Mutating a minibinder against a Bacillaceae nucleotidyltransferase domain protein

This site posed a problem of mixed chemistry. One part was a helix face where small residues sat among greasy ones, another was a run of acidic side chains, and a third was a strand leading into a tyrosine-rich tail. A binder had to cover the nonpolar surface while satisfying any polar groups it took away from water. The target was a nucleotidyltransferase domain-containing protein from Bacillaceae, possibly just one domain of it. Every structure and every effect on binding described here was computed by a prediction model, and none was measured.

Target sequence: MYGLSQYSKGELTSIIMSHIDETLDDFDLDIKKIAIIGSRLYGNFHAESDLDIVIEYSGTEREDDVFHNLMEEPLYIDHIKVDFLPYWDLNGEGIGNRKHIVLFDDSYHYY

Starting binder, 83 residues: QVPFSPEEQRLYRDMVRVLQQDPPDYRILVHIVRFLSEEVFAEMIRRITEEFRRAGRINLVFILTIRFVIRAHRRHLRRLRRQ

The two are predicted to dock like this:
């Protein structure tokens, strides 16, 4: 999926979500949205291209600290590096108008 | 075994249903755990794990999703203590 044929959609989502959750466990923040962006959503990406993941969050944690922590705990899927791009929601929308696939969105209501 | 209320039984069934999705809808799981006390949640996780074990469905997706759910519930309990 997205050039990662070894894993199902469910496995990819679970691996990414679990990694984010573990890596940011000590932070006092609320994850608002997680999405896939970047070249792998277009038909001309390279096989070795990174998998780009936007994390939109709220709270008081600085973007630089969140980014640093994600960099120090790298994730690889099928030898493909996952690039995490944290974005504090008070700076506006991190995803903007880009093509994206939502993995998690806290604003969705259960009922 | 701790008997579940009718609402808790519904939440249990919803959690099992979502855990079987591809991918599991993490938003629903996060929402469900916000209704569960520590004791009820622990019992639900034990029963869900046994149900999946009996069905031969303990796989990577299940393990990682359950870890996520447990941490989400822990965060919820921490937020309640701050209020």

In the starting model, the binder's helix 4 lay along the target helix and reached the acidic residues beyond it. Binder helix 2 spanned from that target helix to the strand and tail, which helix 1 also touched. Each round changed the best design so far, the incumbent, and was compared with it.

Round 1. V61H replaced a valine in binder helix 4 that rested against the target's Gly10 and Glu11. In short, predicted binding went down. The model could not place the mutant with confidence, so there were no new contacts to read. A glycine leaves the helix backbone exposed for close approach, and a bulky, polar imidazole probably fitted that spot less well than valine.

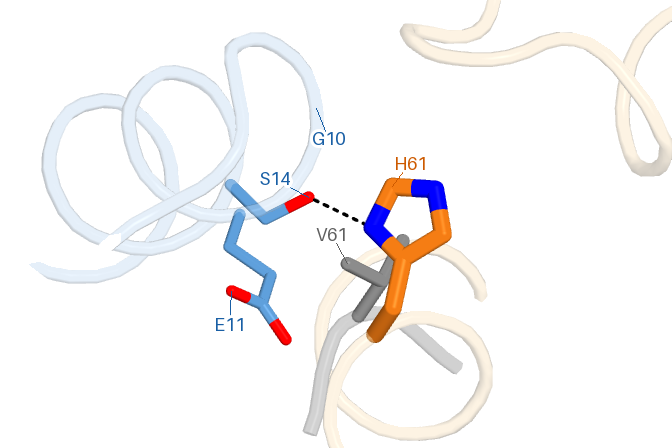
V61H beside target Gly10, Glu11 and Ser14, with the old side chain in gray, the new one in orange and target residues in blue, as in all the close-ups. Dashes in these pictures mark polar contacts in a single prediction; the text follows the consensus of the predictions, so the two can differ.

Round 2. H31Q changed a histidine in binder helix 2 that leaned on the target's Tyr110. With this mutation the complex was predicted to form more readily, and it became the incumbent. Gln31 hydrogen-bonded to the backbone of target Tyr108, Tyr110 and Tyr111 and lay against His109 and Tyr110. Binder Asp14 switched its hydrogen bond from Tyr110 to Tyr111, which binder Leu11 now touched too. A flexible amide can both donate and accept hydrogen bonds, which likely suited the tail's exposed backbone.

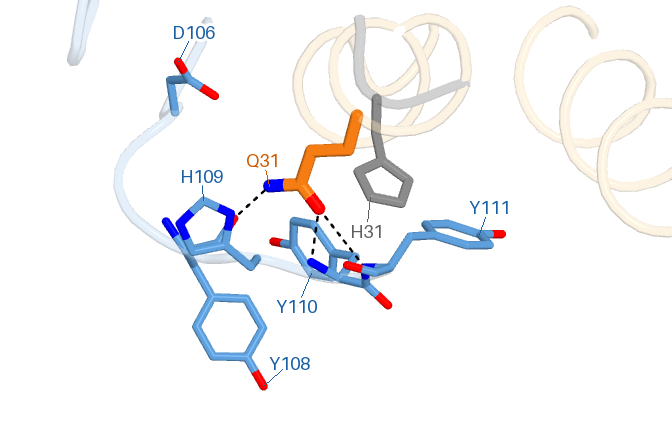
H31Q with target Asp106 and the tail residues Tyr108 to Tyr111.

Round 3. F68H altered the binder helix 4 phenylalanine that covered the target's Met17 and Asp21. The change hurt predicted binding badly, and no reliable arrangement of the complex emerged. Histidine keeps a flat ring but is smaller and much more polar, so it was probably a poor partner for the greasy methionine.

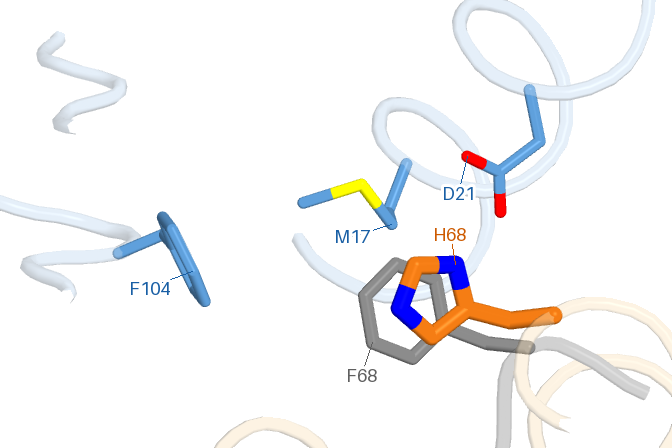
F68H near target Met17, Asp21 and Phe104.

Round 4. L64Y put tyrosine in place of a binder helix 4 leucine nestled among the target's Ser14, Ile15 and Ser18. Its computed effect on binding was unfavorable. The docking became uncertain, leaving the cause to inference: either the rigid ring or its hydroxyl might have been hard to accommodate between the helices.

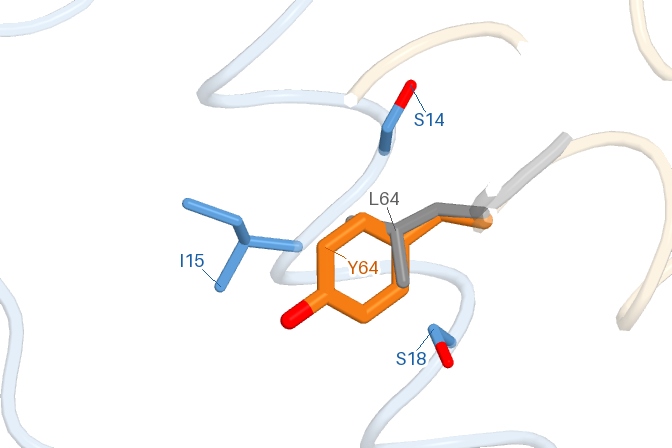
L64Y against target Ser14, Ile15 and Ser18.

Round 5. L64F tried phenylalanine at the same binder leucine, again facing target Ser14, Ile15 and Ser18. The model flagged it as probably looser than the incumbent, and once more gave no trustworthy placement. Since the ring lost with or without a hydroxyl, size and shape were the likelier problem. Being hydrophobic was apparently not enough here.

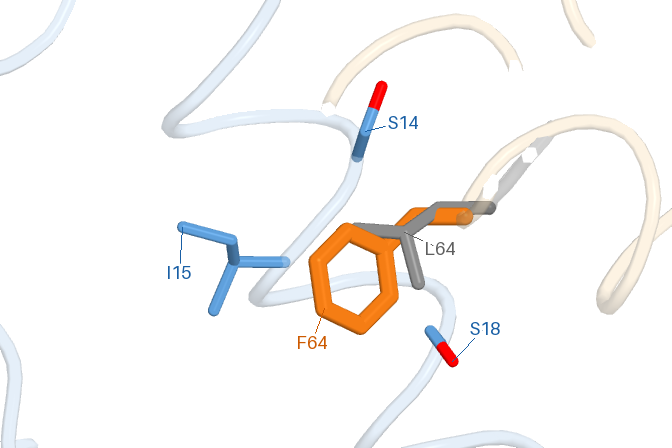
L64F with target Ser14, Ile15 and Ser18.

Round 6. D14E+R27Q+V61G changed three binder helices at once. Asp14 had hydrogen-bonded to target Tyr111, Arg27 had lain across Phe104 and Asp105 and hydrogen-bonded to Tyr110, and Val61 had rested on Gly10 and Glu11. The verdict was reduced predicted binding. Binder Glu14 only grazed Tyr111, and Gly61 only brushed Glu11 and Ser14. Gln27 kept Phe104, lost Tyr110 and found the backbone of Asp105, while binder Arg71 picked up contact with target Asp25. The thinner contacts at binder positions 14 and 61 were plausible causes, but no single mutation could be blamed.

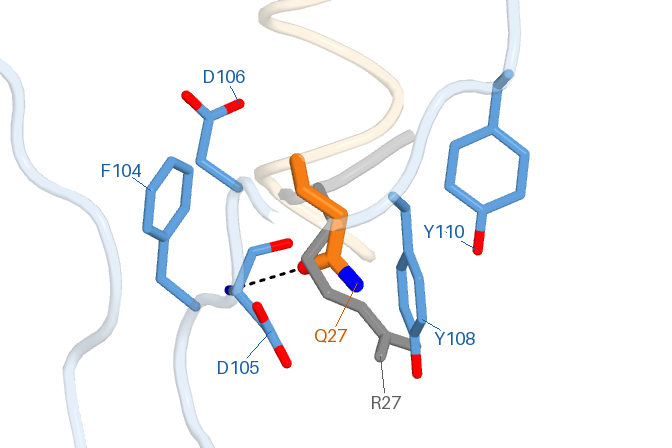
R27Q, one of this round's mutations, with target Phe104, Asp105, Asp106, Tyr108 and Tyr110.

Round 7. Q31L swapped out the binder glutamine that hydrogen-bonded to the backbone of the target's tail. Predicted binding moved downward. Leu31 touched only Tyr110, and binder Leu11 and Asp14 both let go of Tyr111, although binder Leu60 regained contact with target Ile15. Leucine is close to glutamine in size but has no polar side-chain atoms, so the amide was probably what held the tail in place for its neighbors.

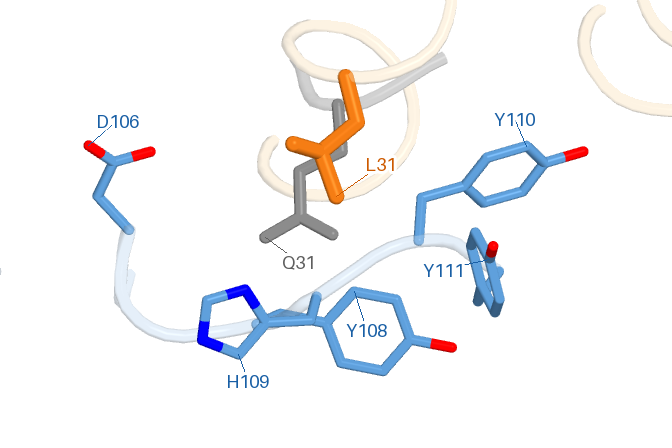
Q31L with target Asp106, Tyr108, His109, Tyr110 and Tyr111.

Round 8. L60D mutated a binder helix 4 leucine that had touched target Ile15 at the start but made no consistent contact in the incumbent. The complex was expected to form less readily with it. Asp60 did not engage the target either, so contacts did not explain the drop. A negative charge near a greasy residue on an acidic target may have been unwelcome, and aspartate also favors helices less than leucine does.

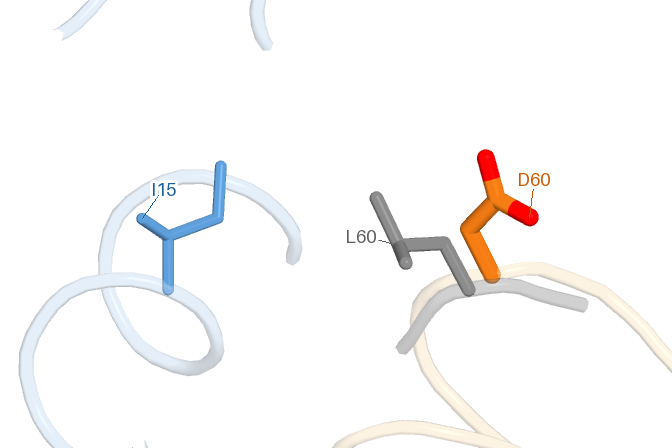
L60D near target Ile15.

Round 9. Y26A trimmed a binder helix 2 tyrosine that contacted the target's Thr13, Met17 and Phe104 and hydrogen-bonded to Ser14. The change did heavy damage to predicted binding, and the model no longer settled on a docked position. The ring had bridged the target's helix and strand, and a methyl group presumably left that space empty.

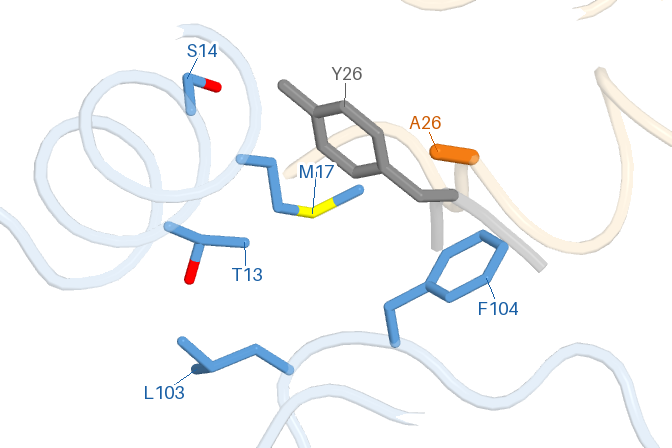
Y26A among target Thr13, Ser14, Met17, Leu103 and Phe104.

Round 10. D14S shortened the binder helix 1 aspartate that touched and hydrogen-bonded to target Tyr111. The modelled effect on binding was unfavorable, with no dependable structure of the complex to inspect. Serine can hydrogen-bond, but it is shorter and uncharged, and may not have reproduced the carboxylate's hold on the tyrosine.

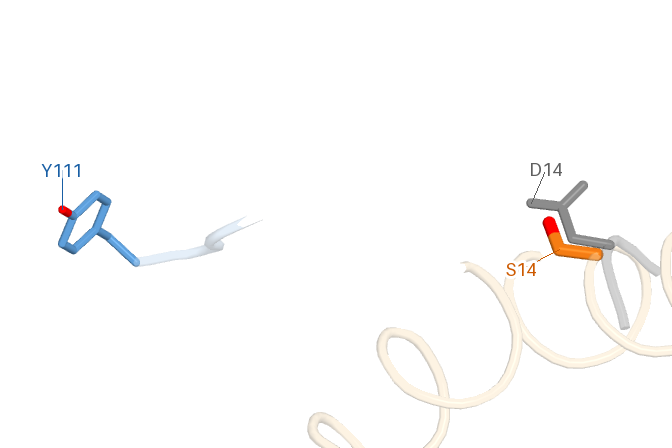
D14S beside target Tyr111.

Round 11. R71N replaced a binder helix 4 arginine that formed salt bridges with the target's Asp21 and Asp25. It was flagged in the predictions as probably tighter than the incumbent, and it took over, carrying H31Q along. Asn71 sat against Asp21 and hydrogen-bonded to it, while binder Arg74 gained a salt bridge to target Asp25. Binder Tyr26 lost its hydrogen bond to target Ser14. This helix was rich in arginine, so a short neutral donor may have eased crowding among positive charges while a neighbor covered the acid.

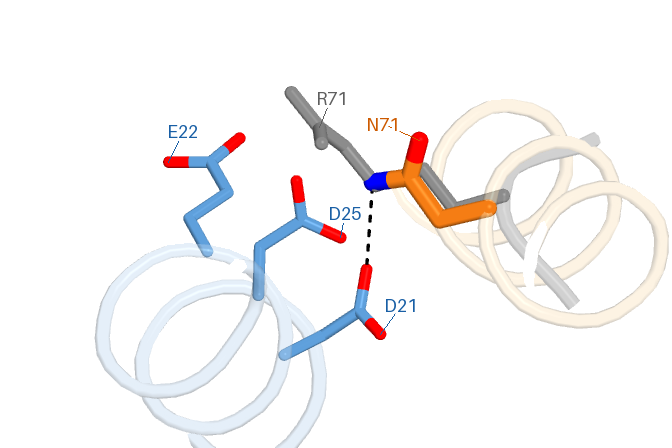
R71N facing target Asp21, Glu22 and Asp25.

Round 12. R17A removed an arginine from binder helix 1 that had no lasting contact with the target. The computed verdict was reduced binding. Ala17 made no contact either, and the only change was the return of the hydrogen bond from binder Tyr26 to target Ser14, which did not account for a loss. The arginine might have supplied long-range attraction to the acidic target or supported the binder's own fold.

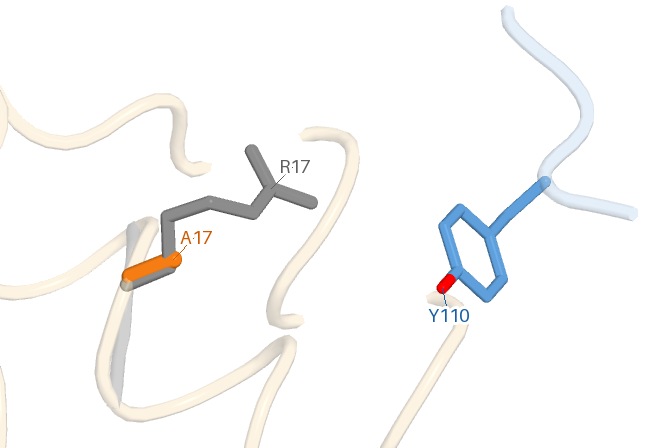
R17A with target Tyr110 nearby.

Round 13. R34Y exchanged the binder helix 2 arginine that was salt-bridged to target Asp106. Here the predicted direction for binding was downward. Tyr34 found no stable partner, and binder Arg78 also lost a salt bridge to target Asp25, though binder Tyr26 again bonded to target Ser14. An aromatic ring probably could not replace a long, charged side chain opposite this carboxylate.

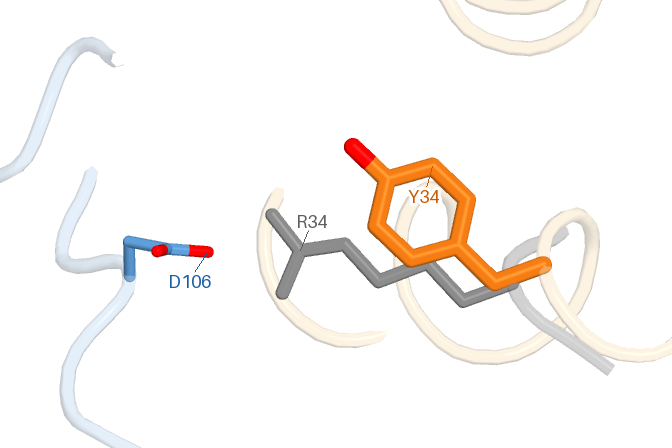
R34Y opposite target Asp106.

Round 14. R17Q+D22L+R82Y combined three binder mutations. Arg17 had no regular partner, Asp22 in a loop hydrogen-bonded to the backbone of target Gly10, and Arg82 in helix 4 paired with target Asp28. With all three, the complex was predicted to form far less readily, and its geometry was left unresolved. Leucine could not make the backbone hydrogen bond, nor tyrosine the salt bridge, and position 17 had already proved sensitive. Any or all of these could have contributed.

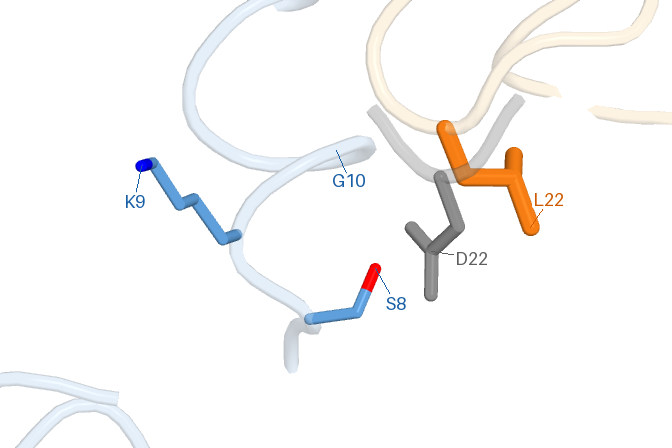
D22L, one of this round's mutations, beside target Ser8, Lys9 and Gly10.

Round 15. Y26H returned to the binder tyrosine, which in this incumbent lay against target Thr13 and Met17. The change hurt modelled binding severely, and the mutant could not be docked with any certainty. Taken with the alanine result, this suggested that the position needed a large, mostly nonpolar ring. As at binder position 68, histidine was a poor substitute beside Met17.

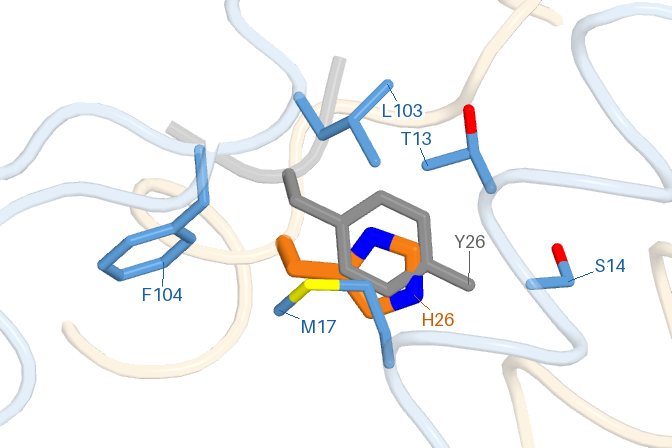
Y26H with target Thr13, Ser14, Met17, Leu103 and Phe104.

Round 16. D14I put a branched hydrocarbon in place of the binder aspartate hydrogen-bonded to target Tyr111. The predicted effect on binding was strongly unfavorable. Ile14 hardly reached Tyr111. Elsewhere, binder Arg27 lost target Phe104 and Leu64 lost Ser18, while binder Phe68 gained Phe104 and Tyr26 bonded to Ser14. Serine and isoleucine had each lost alone, and glutamate in company, so both the carboxylate and its reach probably mattered.

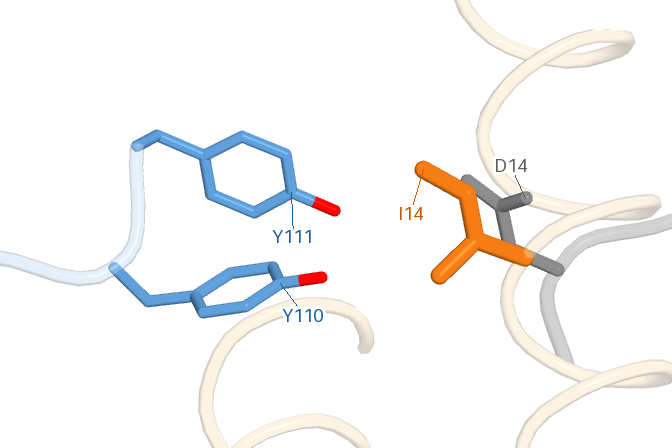
D14I near target Tyr110 and Tyr111.

Round 17. R27N shortened the binder helix 2 arginine that stretched over target Phe104, Asp105 and Tyr108. The model flagged it as probably tighter than the incumbent, and it was kept alongside H31Q and R71N. Asn27 hydrogen-bonded to the backbone of Asp105 and touched Tyr110. A compact amide may have secured the strand at less cost in flexibility than arginine. Glutamine had made a similar bond in round 6, but the accompanying mutations hid whether it helped.

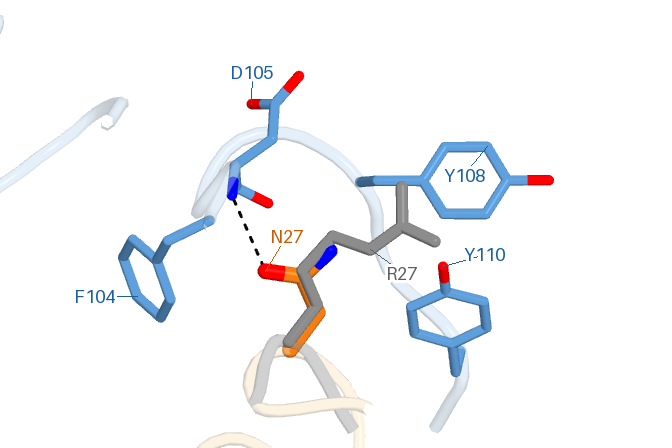
R27N with target Phe104, Asp105, Tyr108 and Tyr110.

Round 18. S37P changed a binder loop serine that had no persistent contact with the target. The verdict was essentially unchanged predicted binding, so the incumbent stayed. Pro37 also stood clear of the target, and the loop apparently tolerated a stiffer backbone without benefiting from it.

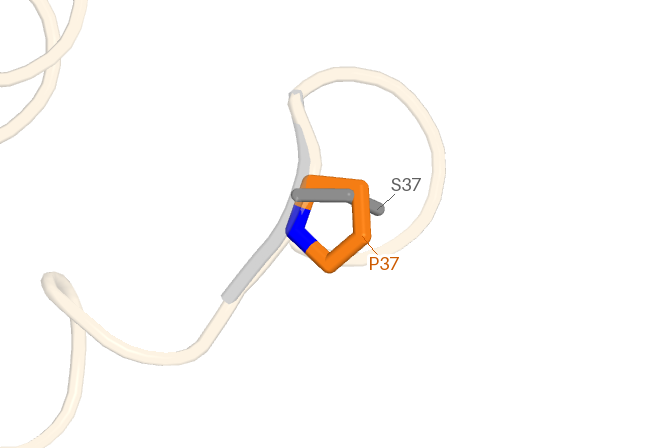
S37P, with no target residue close enough to be drawn.

Round 19. D25A+A42E+R67G changed a binder loop aspartate that skimmed target Tyr110, a helix 3 alanine without target contacts, and a helix 4 arginine salt-bridged to target Glu22. Predicted binding went up, and the trio was carried forward. Binder Ala25 and Glu42 made no firm contacts, Gly67 just brushed target Asp21, and binder Tyr26 settled against target Ser14. These contacts did not readily explain a gain, especially with a salt bridge gone. Removing an acid near the acidic target or thinning the arginine cluster might have helped, but no mutation was tested alone.

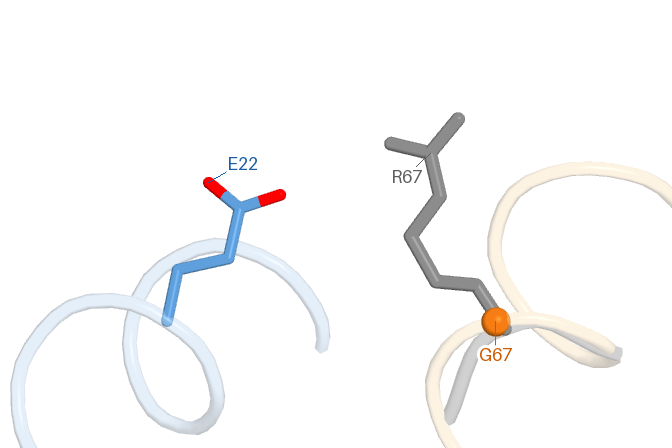
R67G, one of this round's mutations, near target Glu22.

The best design overall was that last incumbent, D25A+R27N+H31Q+A42E+R67G+R71N. Its predicted binding was far better than that of the starting binder, and its interface was modelled with confidence.

Final sequence: QVPFSPEEQRLYRDMVRVLQQDPPAYNILVQIVRFLSEEVFEEMIRRITEEFRRAGRINLVFILTIGFVINAHRRHLRRLRRQ

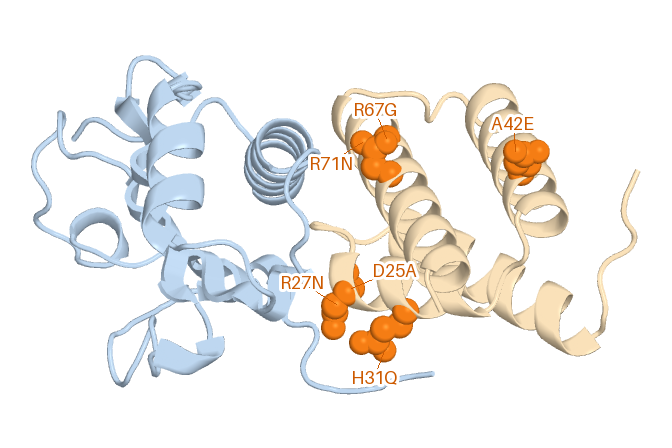
The whole final complex, with the target in pale blue, the binder in pale orange and the side chains that differ from the start as orange spheres.

On the target's helix, the predictions favored large, mostly nonpolar rings around Met17, supplied by binder Tyr26 and Phe68. Shrinking Tyr26, or putting histidine at either position, carried large predicted penalties. Along the same helix they favored aliphatic side chains: binder Leu64 against Ser14, Ile15 and Ser18, Val61 over Gly10, and Leu60 near Ile15. The substitutions to avoid there were rings at 61 or 64 and an acid at 60.

On the target's strand and tail, the predictions favored polar groups of the right length. Binder Asn27 and Gln31 offered amides to exposed backbone, and Asp14 bonded to Tyr111, which binder Leu11, Ile28, Ile32 and Phe35 also contacted in the final model. Hydrocarbon replacements at 14 and 31 fared worse despite the aromatic surroundings.

Opposite the target's acids, the predictions favored a selective use of charge. Binder Arg74, Arg75, Arg79 and Arg82 paired with Asp21, Asp25, Asp30 and Asp28 in the final model, though none was tested alone. Arg17 and Arg34 were worth keeping even without steady contacts in that model, whereas position 71 did better with a short, neutral asparagine against Asp21.